Side-chain swaps in a nanobody against a bacterial phosphopantetheine-binding protein

The target is a bacterial phosphopantetheine-binding protein: MQQNKELVRAFFGRFFETGNLTDDLDIFKAGFVNSLFAMQLIGWIEKNFSTTVSDEDLNLANFNSVNAIANFIERKGV

The starting nanobody, numbered sequentially rather than by an antibody scheme: QVQLVESGGGLVQSGDSLRLSCTASGRDFSIYFMGWYRQAPGKRRELVADITSDDNIYYADSVKGRFTISRDNTKDTVYLQMNSLKPEDTAVYYCNAILYSNFRPYWGKGTQVTVSS

Here is the predicted structure of the unmutated complex.
Amino acid sequence: MQQNKELVRAFFGRFFETGNLTDDLDIFKAGFVNSLFAMQLIGWIEKNFSTTVSDEDLNLANFNSVNAIANFIERKGV
Amino acid sequence: QVQLVESGGGLVQSGDSLRLSCTASGRDFSIYFMGWYRQAPGKRRELVADITSDDNIYYADSVKGRFTISRDNTKDTVYLQMNSLKPEDTAVYYCNAILYSNFRPYWGKGTQVTVSS
Repeated sequence: MQQNKELVRAFFGRFFETGNLTDDLDIFKAGFVNSLFAMQLIGWIEKNFSTTVSDEDLNLANFNSVNAIANFIERKGV
Repeated sequence: QVQLVESGGGLVQSGDSLRLSCTASGRDFSIYFMGWYRQAPGKRRELVADITSDDNIYYADSVKGRFTISRDNTKDTVYLQMNSLKPEDTAVYYCNAILYSNFRPYWGKGTQVTVSS
């Protein structure tokens, strides 16, 4: 869980400043990212965590914060 | 699940304006991102501008100050006002949508914009 959060924060840091980013901040609502980032995020998750994001998983709420992504990865059993 | 239909493309001269529109239709959808990508011959498709249902807006550096994106959620329509057009803006412009419940992109068929010198 904590290691996965650190990996997510590192990925976010490639696109915007994360120094004051809380784990529960909604990065889409906050306006930090665009639609290209959204598409790249899914590809990164699949590659970095060796998992498949199914159509059932493709919900914005699963991917809108550090906590959301980390919880999603844990639910996939990786 | 959702269809996107673009309109407003055409042939114009350098310095002219065009307004693109894109309307989403379908069943039981709620769109988070709507926006515009473009692809010139021999180039990769690039993000031009997008807007969220929270009114967060992004513009590519190459279009800032010339293009304006807006959205009418009651009509599920996004607009791109393109002012001060340049030959470099020549491309097929594609409408894009990303839904809340399906975080995968949907694409329109594209509309040609040609700007002659």

Every structure and binding outcome here is a prediction from a modelled interface, not a measurement.

1. With binder tyrosine 32 swapped to leucine, the predicted hold on the target loosens. In CDR1, Tyr32 hydrogen-bonds to the backbone of target Phe28 and Lys29 and rests against Phe28 and Leu60. Leucine, shorter and lacking a hydroxyl, keeps only the Phe28 contact. Three hydrogen bonds elsewhere also disappear, and some new packing apparently cannot compensate. The starting design remains the incumbent.

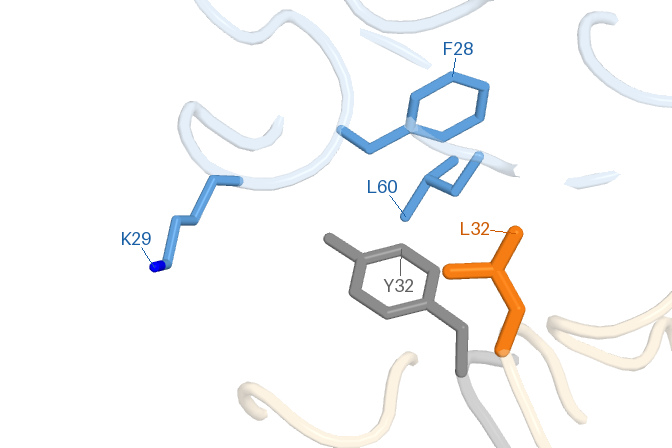
Tyrosine 32 to leucine beside target Phe28, Lys29 and Leu60, with the old side chain gray, the new one orange and target residues blue. Here and below, any dashes link polar atoms that lie close in one sampled model; only those that persist from model to model count as bonds in the text.

2. Per the model, asparagine 102 to arginine probably leaves affinity about the same. Either residue at this CDR3 position makes one backbone-to-backbone hydrogen bond with target Leu58, and the longer side chain adds no contact. The swap is not kept.

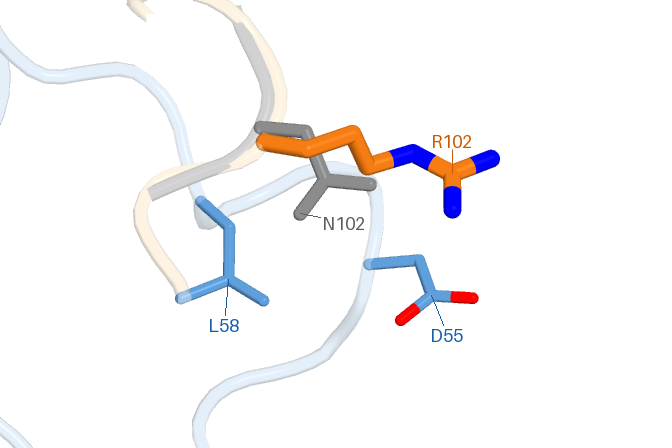
Asparagine 102 to arginine, with target Asp55 and Leu58.

3. The variant with asparagine 96 to isoleucine and serine 101 to glutamate gains predicted binding strength over the incumbent. In CDR3, Asn96 only grazes target Ser35, whereas Ile96 packs against target Met39. Position 101 stays at the fringe of target Leu58 and Asn59. A hydrophobic partner for methionine is a plausible source of the gain, though the swaps are not tested separately. Both are carried forward.

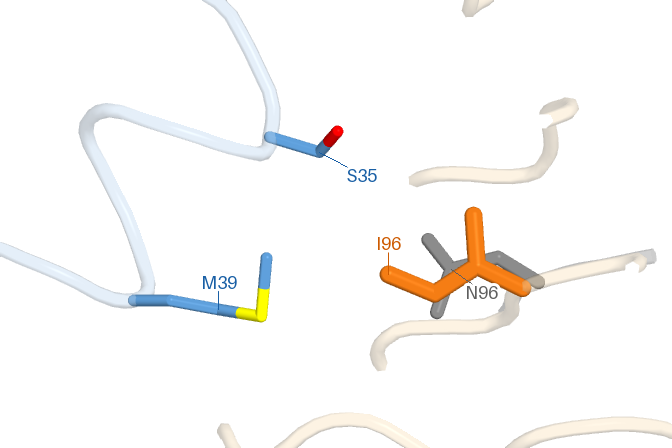
Asparagine 96 to isoleucine, with target Ser35 and Met39.

4. The expected effect of glutamate 101 to alanine with arginine 104 to glycine is weaker binding. Arg104 in CDR3 forms a salt bridge with target Asp55 and lies against Leu58, and glycine gives up both contacts. Position 101 remains marginal, so the missing arginine seems the likelier cause. The incumbent stands.

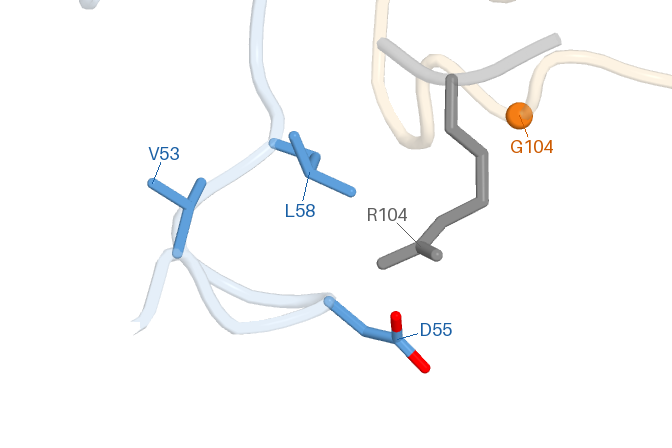
Arginine 104 to glycine, with target Val53, Asp55 and Leu58.

5. The binder bearing aspartate 50 to phenylalanine and aspartate 54 to phenylalanine is predicted to fall far short of the incumbent. In CDR2, Asp50 fits against target Asn34 and Ser35, hydrogen-bonding to the serine's backbone and side chain, while Asp54 touches target Lys29. The variant cannot be placed reliably on the target, so its contacts are unknown. A bulky ring unable to make those bonds probably suits position 50 poorly.

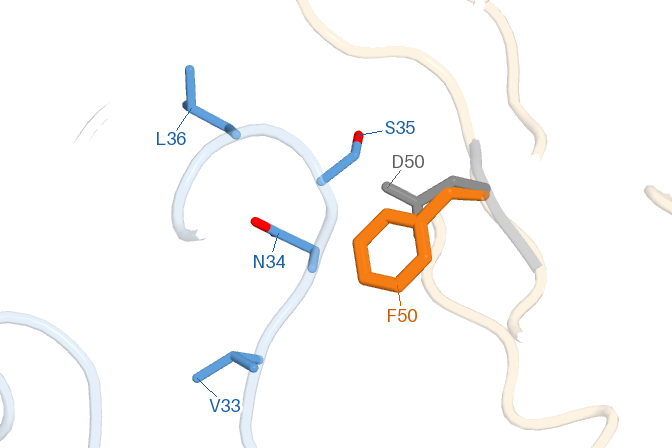
Aspartate 50 to phenylalanine, laid onto the earlier design's pose, with target Val33, Asn34, Ser35 and Leu36.

6. With asparagine 56 to glutamine and arginine 104 to lysine, the modelled hold loosens sharply. Asn56 in CDR2 hydrogen-bonds to the backbone of target Phe28 and Lys29. Glutamine keeps only the contact with target Gly31, perhaps because its extra methylene misplaces the amide. Lys104 loses the arginine's contacts with target Asp55 and Leu58, and binder Tyr32 loses its bond to Phe28. Either swap could contribute, and neither is kept.

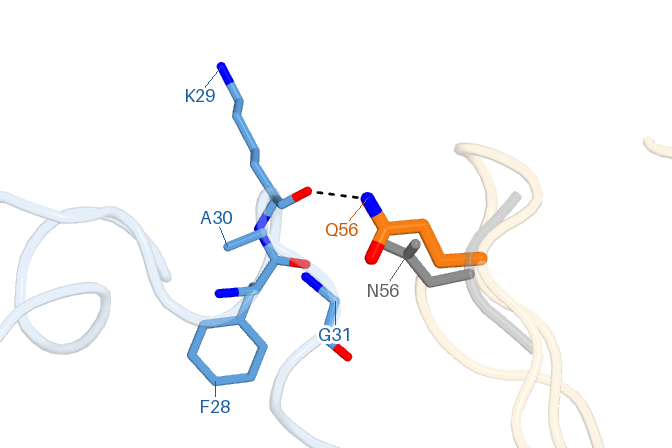
Asparagine 56 to glutamine, with target Phe28, Lys29, Ala30 and Gly31.

7. Per the model, tyrosine 58 to threonine with isoleucine 98 to threonine probably lowers affinity greatly. Thr58 in CDR2 still meets target Asn34, but Thr98 in CDR3 loses the isoleucine's packing against target Ser35. Binder Asp50 also parts from Asn34, and binder Asn102 loses its backbone bond to target Leu58. The smaller side chains may leave this region underfilled, and the incumbent stays.

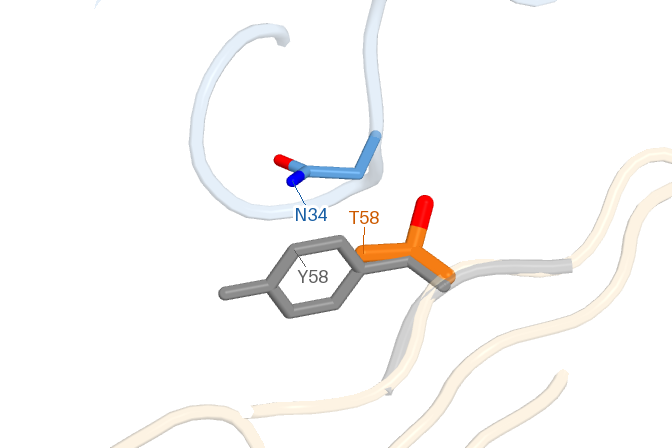
Tyrosine 58 to threonine, with target Asn34.

8. The variant with asparagine 56 to valine and arginine 104 to glycine loses predicted strength against the incumbent. Valine touches target Gly31 but has no polar group for the backbone of Phe28 and Lys29. Glycine forfeits the salt bridge to target Asp55 and only brushes Leu58. Both losses plausibly count, despite an added contact between binder Phe103 and target Phe63.

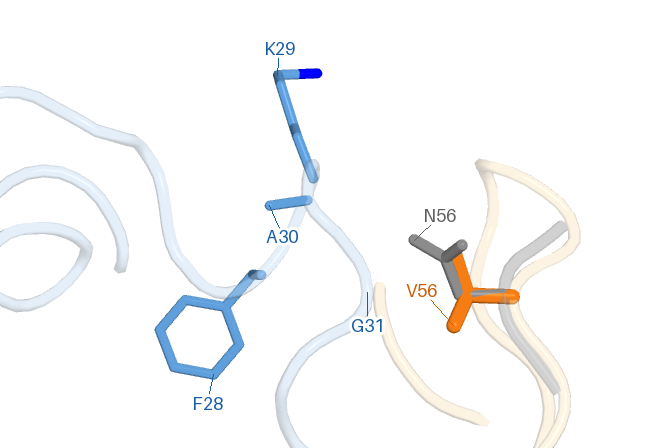
Asparagine 56 to valine, with target Phe28 through Gly31.

9. The expected effect of aspartate 50 to asparagine is much weaker binding. The incumbent's aspartate makes two hydrogen bonds to target Ser35, while the variant yields no trustworthy bound arrangement. Since asparagine is nearly the same size, this single swap suggests that the site needs the carboxylate itself, whose two oxygens can both accept hydrogen bonds. Asp50 stays.

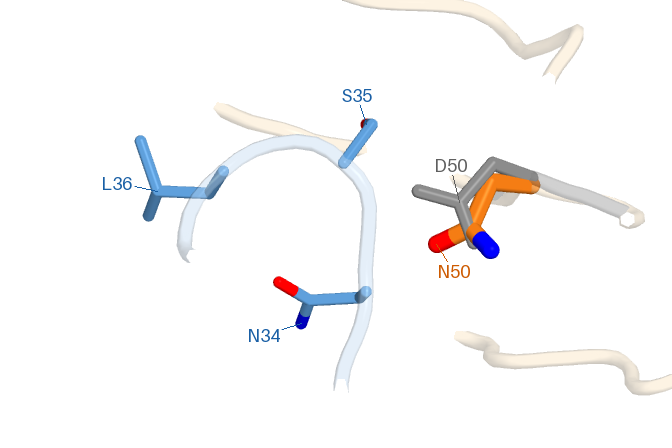
Aspartate 50 to asparagine, laid onto the earlier design's pose, with target Asn34, Ser35 and Leu36.

10. The binder bearing asparagine 102 to arginine is predicted to outperform the incumbent. Arg102 keeps the backbone bond to target Leu58 and now also lies against target Asp55, hydrogen-bonding to its backbone. That seems to outweigh a lost contact between binder Phe103 and target Ile42. The same swap is neutral in variant 2, which lacks Ile96 and Glu101, though the contacts do not reveal why the background matters. Arg102 is carried forward.

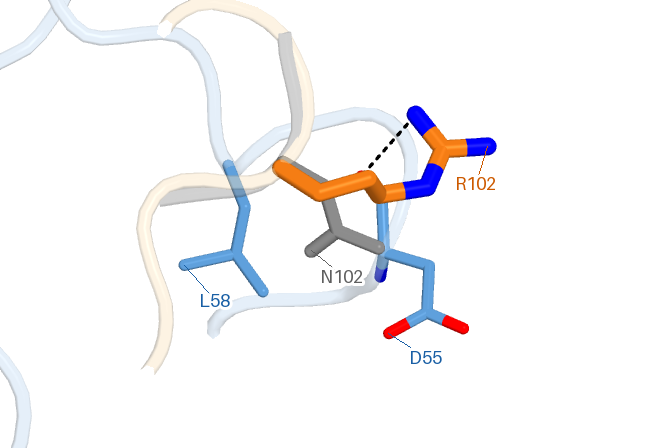
Asparagine 102 to arginine, with target Asp55 and Leu58.

11. With leucine 99 to phenylalanine and arginine 104 to lysine, the predicted hold tightens. In the incumbent, Arg104 now only rests against target Leu58. Lysine keeps that contact and restores the salt bridge to target Asp55. Neither residue at CDR3 position 99 makes lasting contact, although an indirect effect is possible. Lysine forms no such bridge in variant 6, so its value probably depends on the rest of the binder. Both swaps join the incumbent.

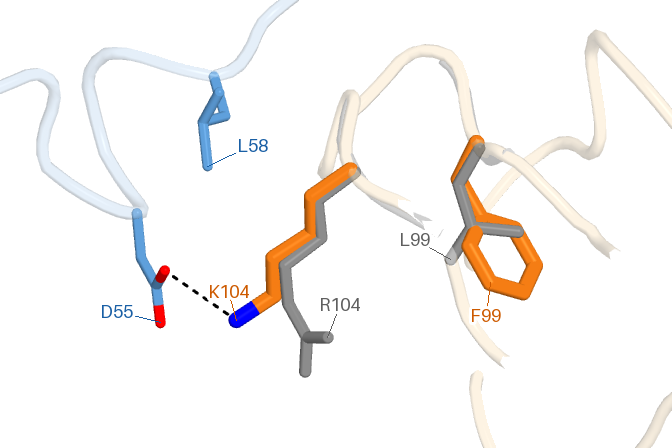
Arginine 104 to lysine and leucine 99 to phenylalanine, with target Asp55 and Leu58.

12. Per the model, asparagine 56 to arginine with arginine 102 to proline probably cuts affinity severely. Arg56 bonds to the backbone of target Lys29 but not Phe28. Proline, which has no backbone amide hydrogen, loses the bond to target Leu58 along with the Asp55 contacts. New contacts between binder Glu101 and target Asn59 do not rescue the variant.

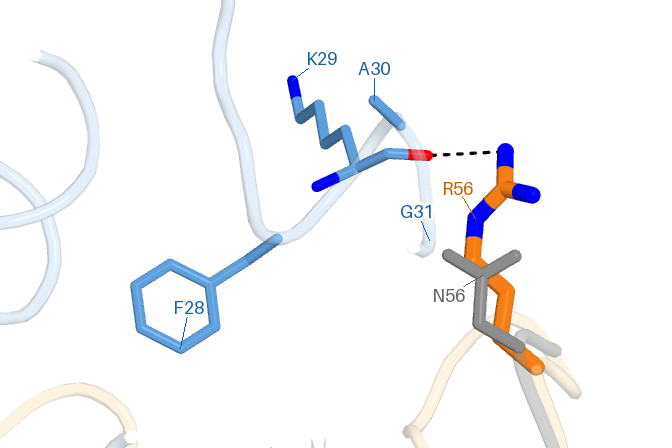
Asparagine 56 to arginine, with target Phe28 through Gly31.

13. The arginine 102 to glycine variant loses much predicted strength against the incumbent. Glycine preserves the backbone bond to target Leu58, but the arginine's contacts with target Asp55 vanish, as does the salt bridge from binder Lys104. The side chain thus appears important here, and glycine's flexibility may also unsettle the loop.

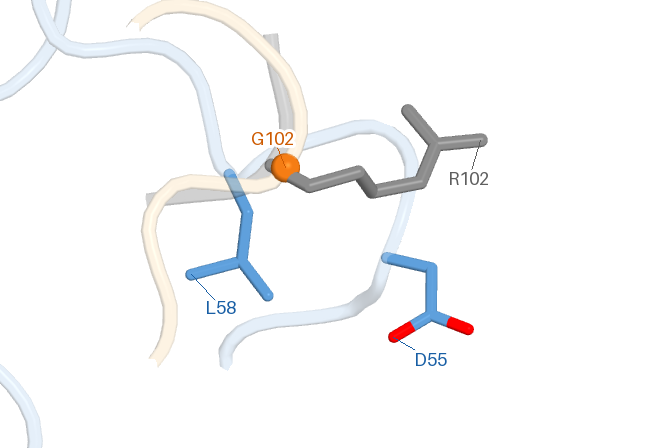
Arginine 102 to glycine, with target Asp55 and Leu58.

14. The expected effect of aspartate 50 to asparagine with tyrosine 58 to glycine is far weaker binding. The swaps remove the carboxylate that bonds to target Ser35 and the ring that covers target Asn34, and no dependable model of the complex emerges. Because Asn50 alone is so damaging in variant 9, this says little about position 58. The incumbent stands.

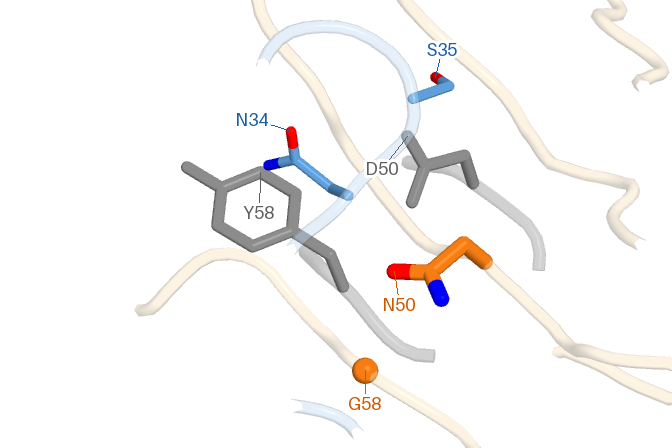
Aspartate 50 to asparagine and tyrosine 58 to glycine, with target Asn34 and Ser35.

15. The binder bearing tyrosine 32 to glutamine and asparagine 56 to aspartate is predicted to underperform the incumbent. Gln32 retains only target Leu60 and Asp56 only target Gly31, so their hydrogen bonds to the Phe28 and Lys29 backbone are all gone. Aspartate has asparagine's shape but cannot donate a side-chain hydrogen bond, which suggests that this stretch of target calls for well-placed donors.

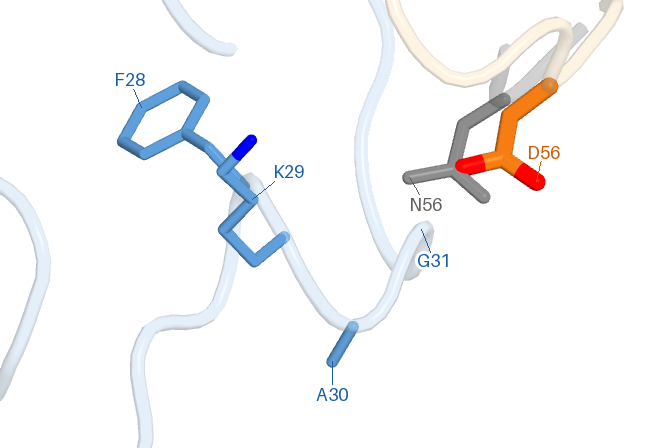
Asparagine 56 to aspartate, with target Phe28 through Gly31.

16. With isoleucine 96 to asparagine and glutamate 101 to threonine, the modelled hold loosens. Asn96 scarcely reaches target Met39, position 101 stays peripheral, and binder Arg102 stops packing against target Asp55. This agrees with variant 3 in pointing to a hydrophobic residue at 96, but again both positions change together. Neither swap is kept.

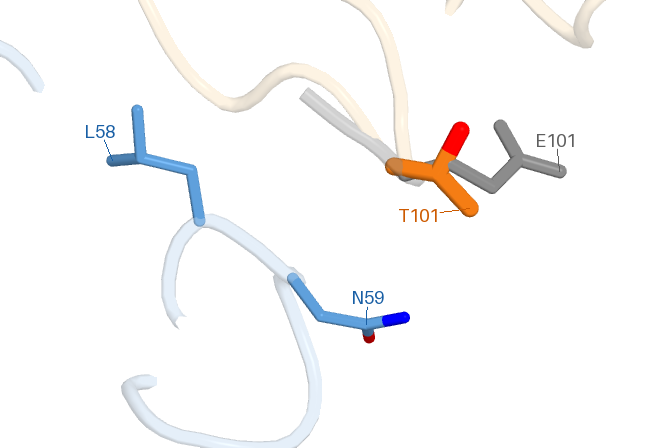
Glutamate 101 to threonine, with target Leu58 and Asn59.

17. Per the model, asparagine 56 to arginine on its own probably lowers affinity. Arginine touches target Lys29 and Gly31 and keeps the Lys29 backbone bond, but loses the one to Phe28. Binder Asp54 also loses contact with Lys29. The long, positive side chain seems a poorer fit than the short amide, and Asn56 stays. The steeper fall in variant 12 implies an additional cost from Pro102.

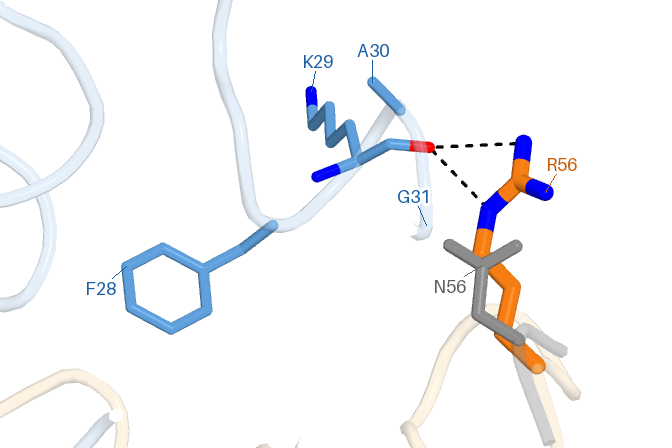
Asparagine 56 to arginine, with target Phe28 through Gly31.

18. The variant with aspartate 54 to asparagine and asparagine 56 to arginine loses a great deal of predicted strength against the incumbent. Asn54 only skims target Lys29, and Arg56 touches target Gly31 while making neither backbone bond. Comparison with variant 17 suggests that a negative charge near Lys29 helps, at least when arginine occupies position 56.

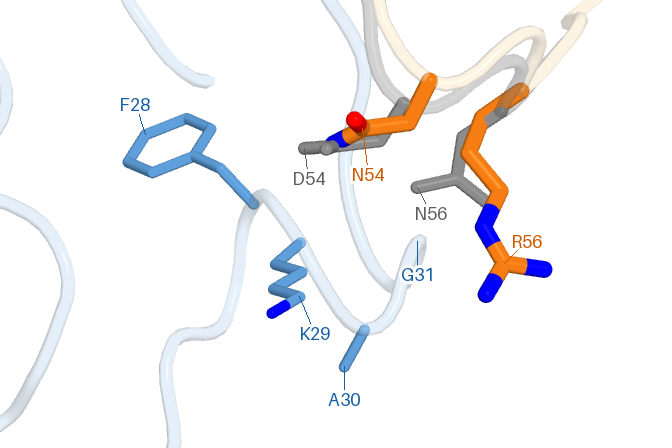
Asparagine 56 to arginine and aspartate 54 to asparagine, with target Phe28 through Gly31.

The best design overall is variant 11, which differs from the start by Ile96, Phe99, Glu101, Arg102 and Lys104, all in CDR3. Its interface is modelled with confidence, and it is predicted to bind far better than the starting nanobody.

Its sequence: QVQLVESGGGLVQSGDSLRLSCTASGRDFSIYFMGWYRQAPGKRRELVADITSDDNIYYADSVKGRFTISRDNTKDTVYLQMNSLKPEDTAVYYCIAIFYERFKPYWGKGTQVTVSS

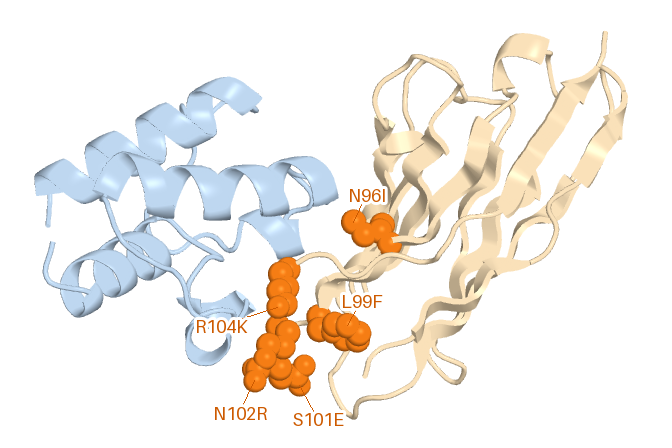
The whole final complex, with the target pale blue, the binder pale orange and the side chains that differ from the start as orange spheres.

Against this target, the predictions favor keeping the polar contacts of CDR1 and CDR2. The binder does best with aspartate at 50 for target Ser35, tyrosine at 32 and asparagine at 56 for the backbone around target Phe28 and Lys29, and probably aspartate at 54 beside that lysine. Large side chains at 58 and 98 appear to suit target Asn34 and Ser35, although that evidence comes from paired swaps. Binder Phe33, Tyr37, Leu47, Tyr100, Phe103, Pro105 and Trp107 supply much of the remaining contact but are never varied.

In CDR3, the predictions favor a hydrophobic residue at 96 against target Met39, with arginine at 102 and lysine at 104 engaging target Asp55 and Leu58. Of these, only Arg102 is tested alone, and its benefit depends on the surrounding sequence. They disfavor replacing the carboxylate at 50, even with its amide, exchanging the short amide at 56, removing the phenol ring at 32, and placing glycine or proline at 102 or glycine at 104.